Engineer: The target is a Trm112 family protein from Pirellulaceae: MIDEKLLKWVRCPITGQNLHPADDSLLTALNEKISAGDLRDRSDQLVGESLQGGLVSENAEYLYPVRGGIPSLVADAAIELGD

The starting design is a 74-residue minibinder: SSEEEIRRLQYKVVIDYPYSVIAERTGRTTREIRRKYRDKEESLIELLESLENSEEDYTADEVEEIILEEIKNL

How does it sit?

Analyst: Every structure and binding effect here is computed, not measured. The binder's first helix lies against target Ile2, Leu6, Ile70 and Leu73. Side chains from all three helices and a loop gather around target Trp9, while salt bridges reach target Asp3, Lys8 and Arg11.

Engineer: Would V63F disrupt binding to the target?

Analyst: Yes, the prediction is a severe disruption. Binder Val63, in helix 3, rests against target Trp9, and with phenylalanine no reliable binding mode emerges. The ring probably needs more room than there is.

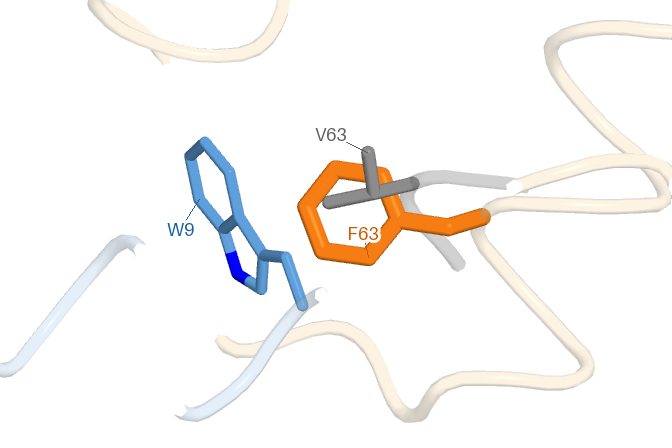
V63F overlaid on the incumbent's pose by target Trp9, with the old side chain gray, the new one orange and target residues blue. Dashes in these pictures mark polar contacts in a single prediction; the text goes by what most predictions agree on, which may be fewer bonds.

Engineer: Does L74Q strengthen or weaken the complex?

Analyst: It is predicted to strengthen it, and becomes the incumbent. Neither leucine nor glutamine at the binder's C-terminus keeps contact with the target, and binder Glu64 loses its salt bridge to target Arg11. A polar residue may suit the chain end, but the contacts don't explain the gain.

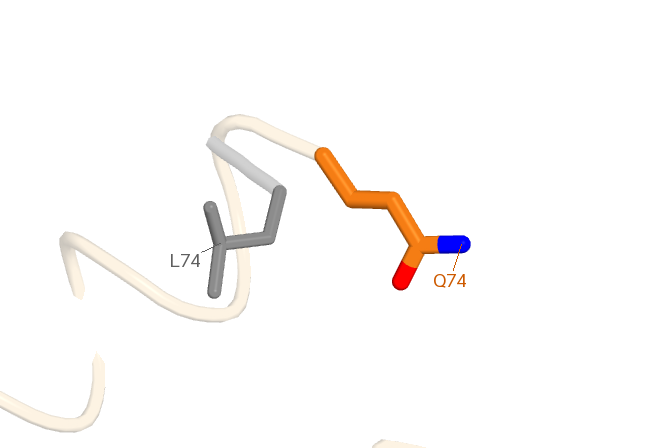
L74Q, with no target residue near enough to draw.

Engineer: What is your verdict on V63W: help, hindrance or neither?

Analyst: A major hindrance, as modelled. Valine's contact with target Trp9 gives way to an uncertain placement of the binder. Both aromatic replacements fare badly here, which suggests a tight space.

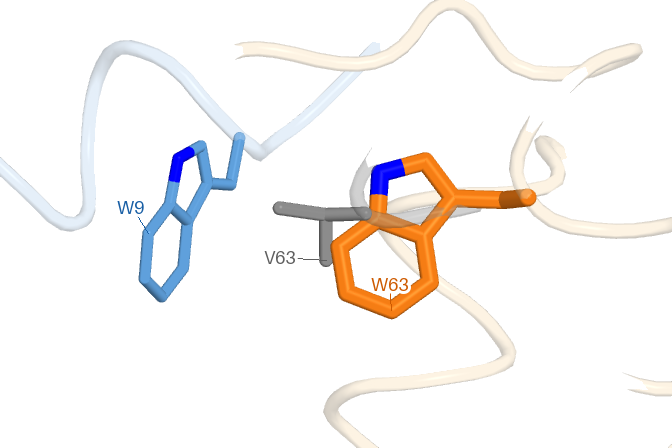
V63W overlaid on the incumbent's pose, beside target Trp9.

Engineer: Evaluate S54Y: better binder, worse or equivalent?

Analyst: A far worse binder, by prediction. Binder Ser54 sits in a loop and hydrogen-bonds through its backbone to target Lys5. Tyrosine has the same backbone atoms, yet the design finds no convincing fit, so its bulk may distort the loop or crowd the target.

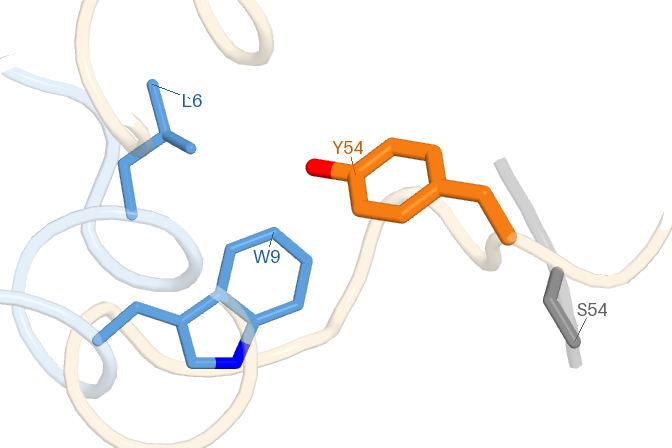
S54Y overlaid on the incumbent's pose, with target Leu6 and Trp9.

Engineer: Is the L9M variant a weaker or stronger partner?

Analyst: Much weaker, the prediction says. Binder Leu9, in helix 1, leans on target Ile70, whereas the methionine design cannot be placed with confidence. Both residues are hydrophobic, so leucine's branched shape may be what matters.

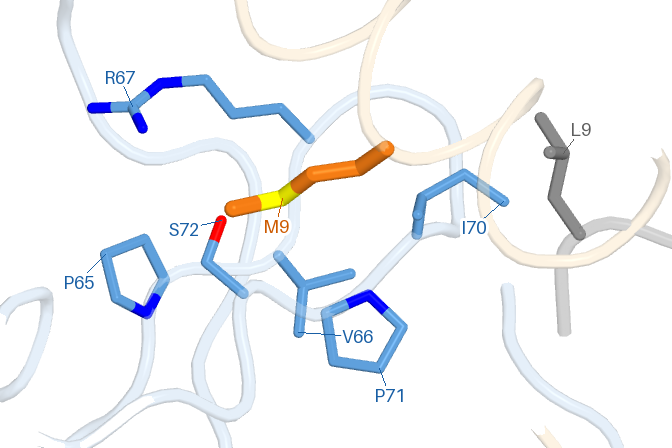
L9M overlaid on the incumbent's pose, near target Val66, Ile70 and Pro71.

Engineer: Would L9F disrupt binding?

Analyst: Yes, predicted binding is weaker, though less drastically than with methionine. Phenylalanine keeps the contact with target Ile70, and binder Glu64 regains its salt bridge to target Arg11, so lost contacts don't explain it. Leucine presumably fits this surface better than either a flat ring or a flexible chain.

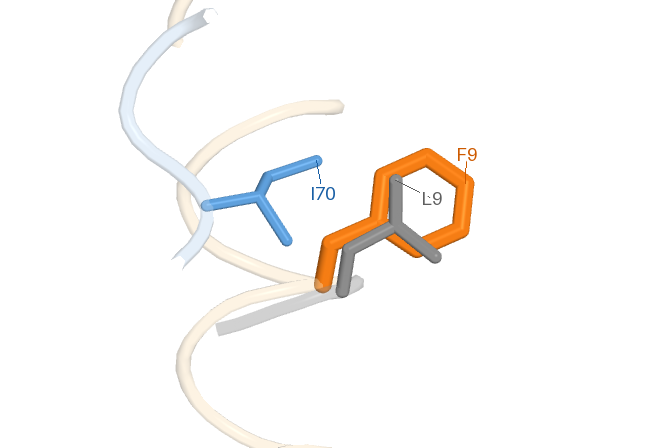
L9F beside target Ile70.

Engineer: Does A60S strengthen or weaken the complex?

Analyst: Neither, in the prediction, so alanine stays. Binder Ala60, in helix 3, touches target Trp9 and Arg11. Serine keeps those contacts and adds a hydrogen bond to that arginine, and the binder's Glu64 salt bridge returns. Such polar bonds may only repay the cost of displacing water.

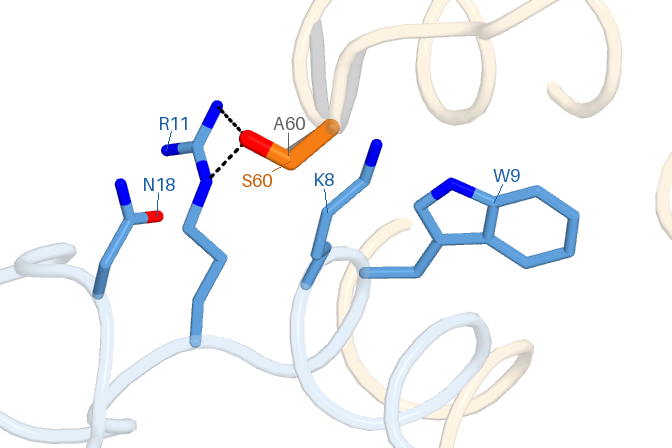
A60S with target Lys8, Trp9, Arg11 and Asn18.

Engineer: Is E64F a help, a hindrance or neither?

Analyst: Neither, really, as computed. In the incumbent, binder Glu64 of helix 3 has no lasting contact with the target, and phenylalanine finds none either. The added hydrophobic surface apparently goes unused.

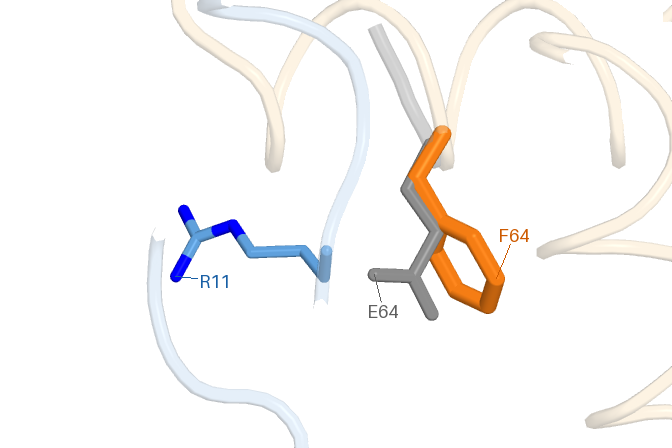
E64F near target Arg11.

Engineer: How does V14T rate: better, worse or equivalent?

Analyst: Far worse in predicted binding. Binder Val14, in helix 1, presses against target Trp9, and threonine leaves the arrangement of the complex in doubt. The two are nearly the same shape, so the likely cost is a hydroxyl in a nonpolar contact.

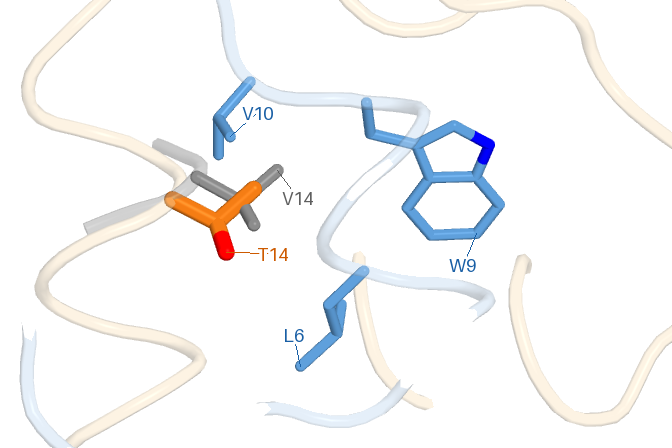
V14T with target Leu6, Trp9 and Val10.

Engineer: Does Y17V make a weaker or stronger partner?

Analyst: Apparently neither, going by the prediction. Binder Tyr17, in helix 1, lies against target Arg11, while valine only grazes target Trp9, Val10 and Arg11. The ring seems dispensable in this design, but nothing is gained, so tyrosine stays.

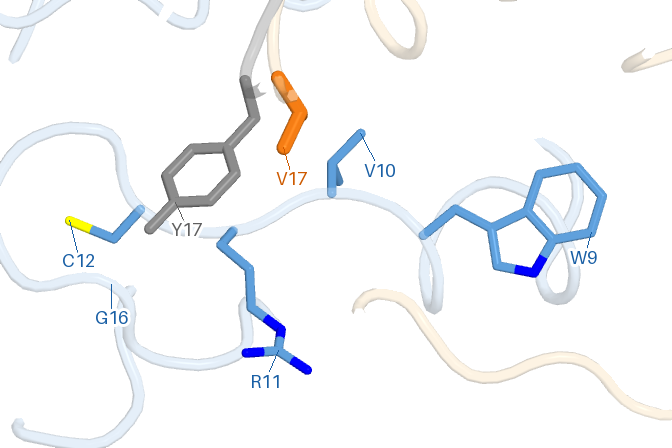
Y17V near target Trp9, Val10, Arg11, Cys12 and Gly16.

Engineer: Would Y11P disrupt binding?

Analyst: Yes, badly, according to the prediction. Binder Tyr11 contacts target Leu6, and the proline design has no dependable docked position. Proline removes the ring and, lacking a backbone NH, probably also kinks helix 1.

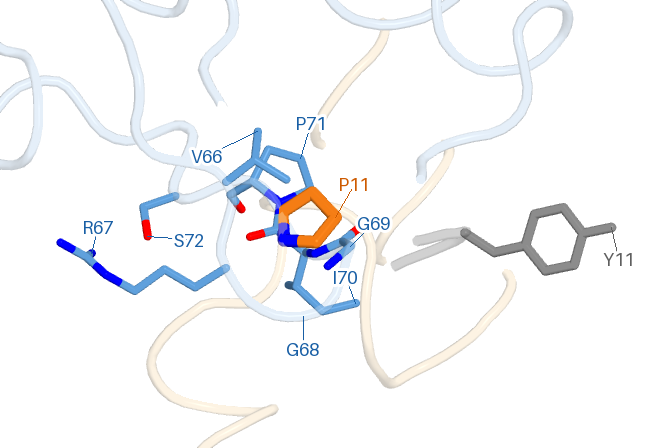
Y11P overlaid on the incumbent's pose, with target residues Val66 through Ser72.

Engineer: Does E52Q strengthen or weaken the complex?

Analyst: It is expected to do neither. Binder Glu52, in helix 2, sits near the like charge of target Asp3 and makes a backbone hydrogen bond to target Lys5. Glutamine keeps that bond, hydrogen-bonds to the aspartate and touches target Lys5, Leu6 and Trp9. Relieving the repulsion seems insufficient by itself, and the replacement is not kept.

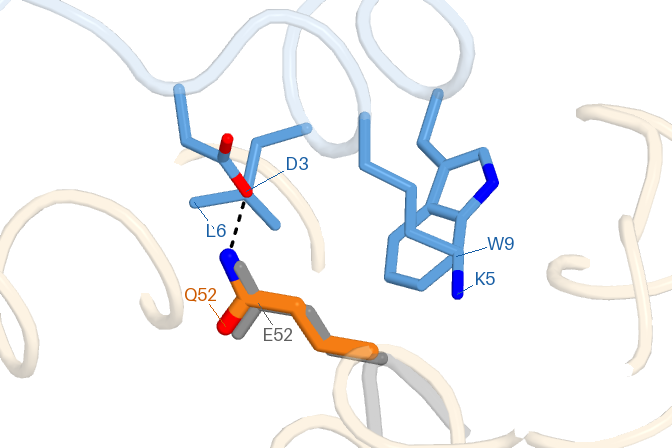
E52Q with target Asp3, Lys5, Leu6 and Trp9.

Engineer: Your verdict on Q10I: help, hindrance or neither?

Analyst: A large predicted hindrance. Binder Gln10, in helix 1, lies along target Ile2 and Leu6 and hydrogen-bonds to the backbone of target Gly69. With isoleucine, no trustworthy complex emerges. Its side chain cannot make that bond, and its branching may fit poorly.

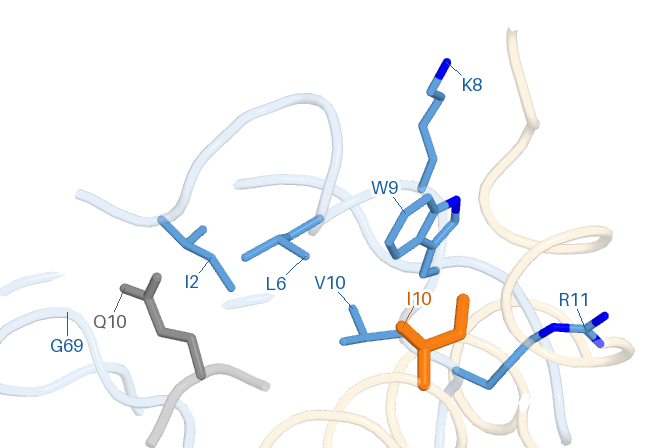
Q10I overlaid on the incumbent's pose, with target residues including Ile2, Leu6 and Gly69.

Engineer: Evaluate L51G: better, worse or equivalent?

Analyst: A much worse binder, as computed. Binder Leu51 contacts target Trp9 from helix 2, and with glycine the binding mode becomes uncertain. Removing the side chain probably opens a gap beside the tryptophan and loosens the helix.

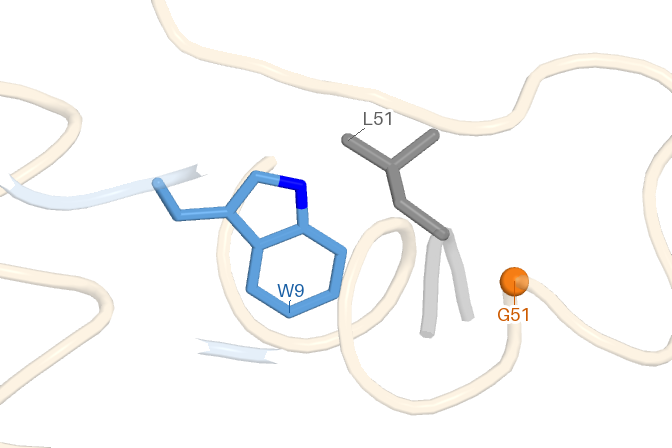
L51G beside target Trp9.

Engineer: Is the E52D variant a weaker or stronger partner?

Analyst: Stronger, the prediction indicates, and it joins L74Q in the incumbent. Aspartate keeps the backbone hydrogen bond to target Lys5, adds a salt bridge to it and touches target Trp9, while the close approach to target Asp3 disappears. Binder Ala60 gains a backbone hydrogen bond with target Lys8, though binder Asp57 loses its salt bridge to that lysine. Since neutral glutamine made no difference, the benefit may come from a negative charge held at a better distance.

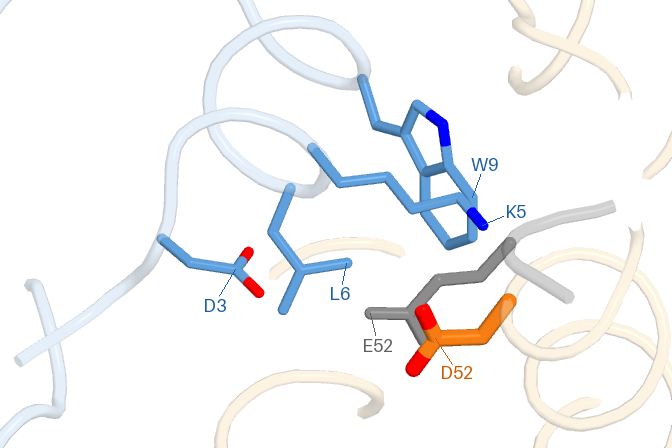
E52D with target Asp3, Lys5, Leu6 and Trp9.

Engineer: Would P18N disrupt binding?

Analyst: No, it enhances predicted binding and is carried forward too. Neither residue at this helix 1 position holds on to the target, but neighboring contacts change. Binder Arg7 settles against target Asp3, binder Val13 reaches target Ile2, and binder Gln10 trades the backbone of target Gly69 for that of target Asp3. Binder Asp52 loses its contact with target Trp9, and binder Ser54 its bond to target Lys5. Removing proline may let the helix seat better.

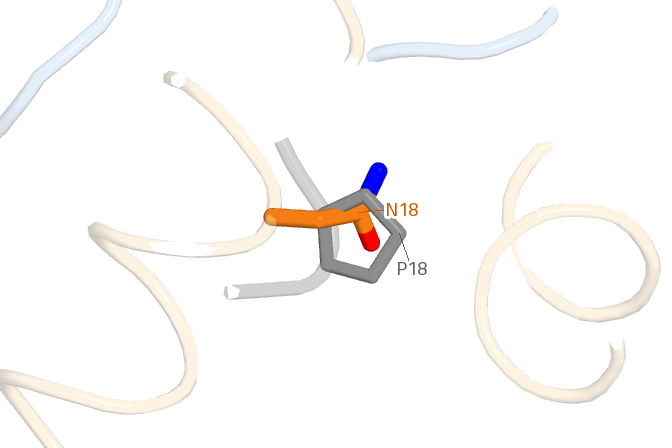
P18N, with no target residue close enough to show.

Engineer: Does R25K strengthen or weaken the complex?

Analyst: Neither, as modelled, so arginine stays. Both side chains are positive, and neither engages the target from this helix 1 position. Binder Ser20 loses its contact with target Pro13, at no evident cost.

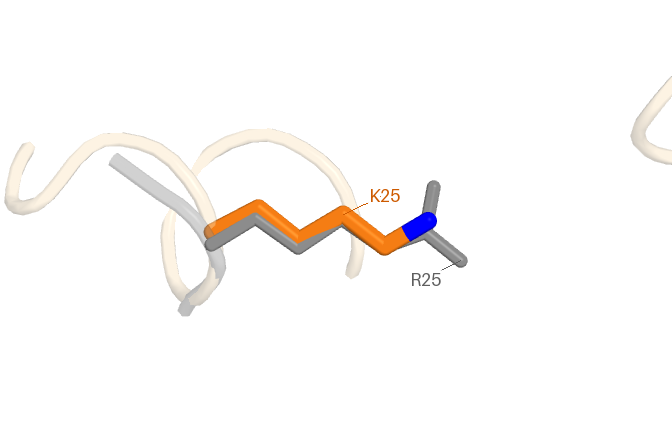
R25K, with no target residue within drawing range.

Engineer: Is E24Q a help, a hindrance or neither?

Analyst: Neither, by prediction. Binder Glu24, in helix 1, forms a salt bridge with target Arg42 and touches target Ala75. Glutamine keeps the latter and hydrogen-bonds to the backbone of target Pro13 instead, perhaps compensating for the bridge. Binder Ser20 also leaves that proline, and binder Tyr58 loses its backbone hydrogen bond to target Trp9. Glutamate stays.

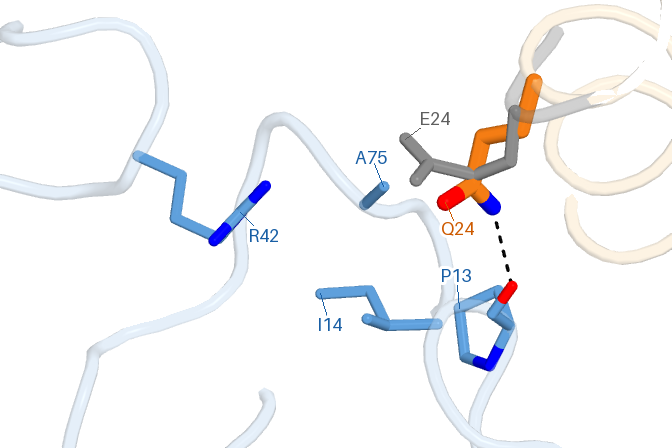
E24Q with target Pro13, Ile14, Arg42 and Ala75.

Engineer: How does Y11D rate: better, worse or equivalent?

Analyst: A worse binder in the prediction. Tyrosine's contact with target Leu6 gives way to a salt bridge with target Lys5, and the binder shifts. Binder Glu49 also pairs with that lysine, and binder Gln10 regains the backbone of target Gly69. But binder Arg7 no longer lies against target Asp3 and Leu6, and binder Val13 moves from target Ile2 to Leu6. New charge pairs seem a poor exchange for the nonpolar contacts.

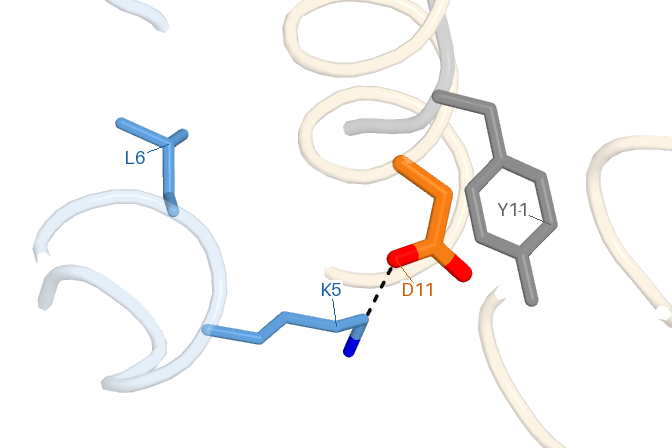
Y11D with target Lys5 and Leu6.

Engineer: Which design is best overall?

Analyst: The one with P18N/E52D/L74Q, which has a confidently modelled interface and far better predicted binding than the start: SSEEEIRRLQYKVVIDYNYSVIAERTGRTTREIRRKYRDKEESLIELLESLDNSEEDYTADEVEEIILEEIKNQ

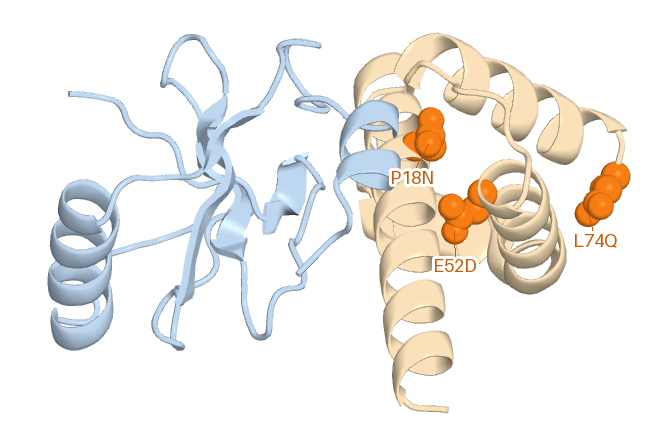
The whole final complex, with the target pale blue, the binder pale orange and side chains that differ from the start as orange spheres.

Engineer: What does this target want from a binder?

Analyst: The predictions favor a close nonpolar fit around target Trp9, from binder Val14, Leu51 and Val63, supported by Tyr58 and a small residue at 60. Along binder helix 1, they favor leucine at 9 against target Ile70, tyrosine at 11 against target Leu6, and glutamine at 10 to reach the target's backbone. Aspartate at binder position 52 suits target Lys5. Away from the contact surface, asparagine at 18 and glutamine at 74 are preferred, while binder positions 17, 24, 25 and 64 tolerate the replacements tried.

They disfavor aromatic bulk at binder positions 54 and 63, methionine or phenylalanine at 9, isoleucine at 10, proline or aspartate at 11, a hydroxyl at 14 and glycine at 51. An extra hydrogen bond or salt bridge does not reliably improve predicted binding, so the nonpolar fit should be preserved first.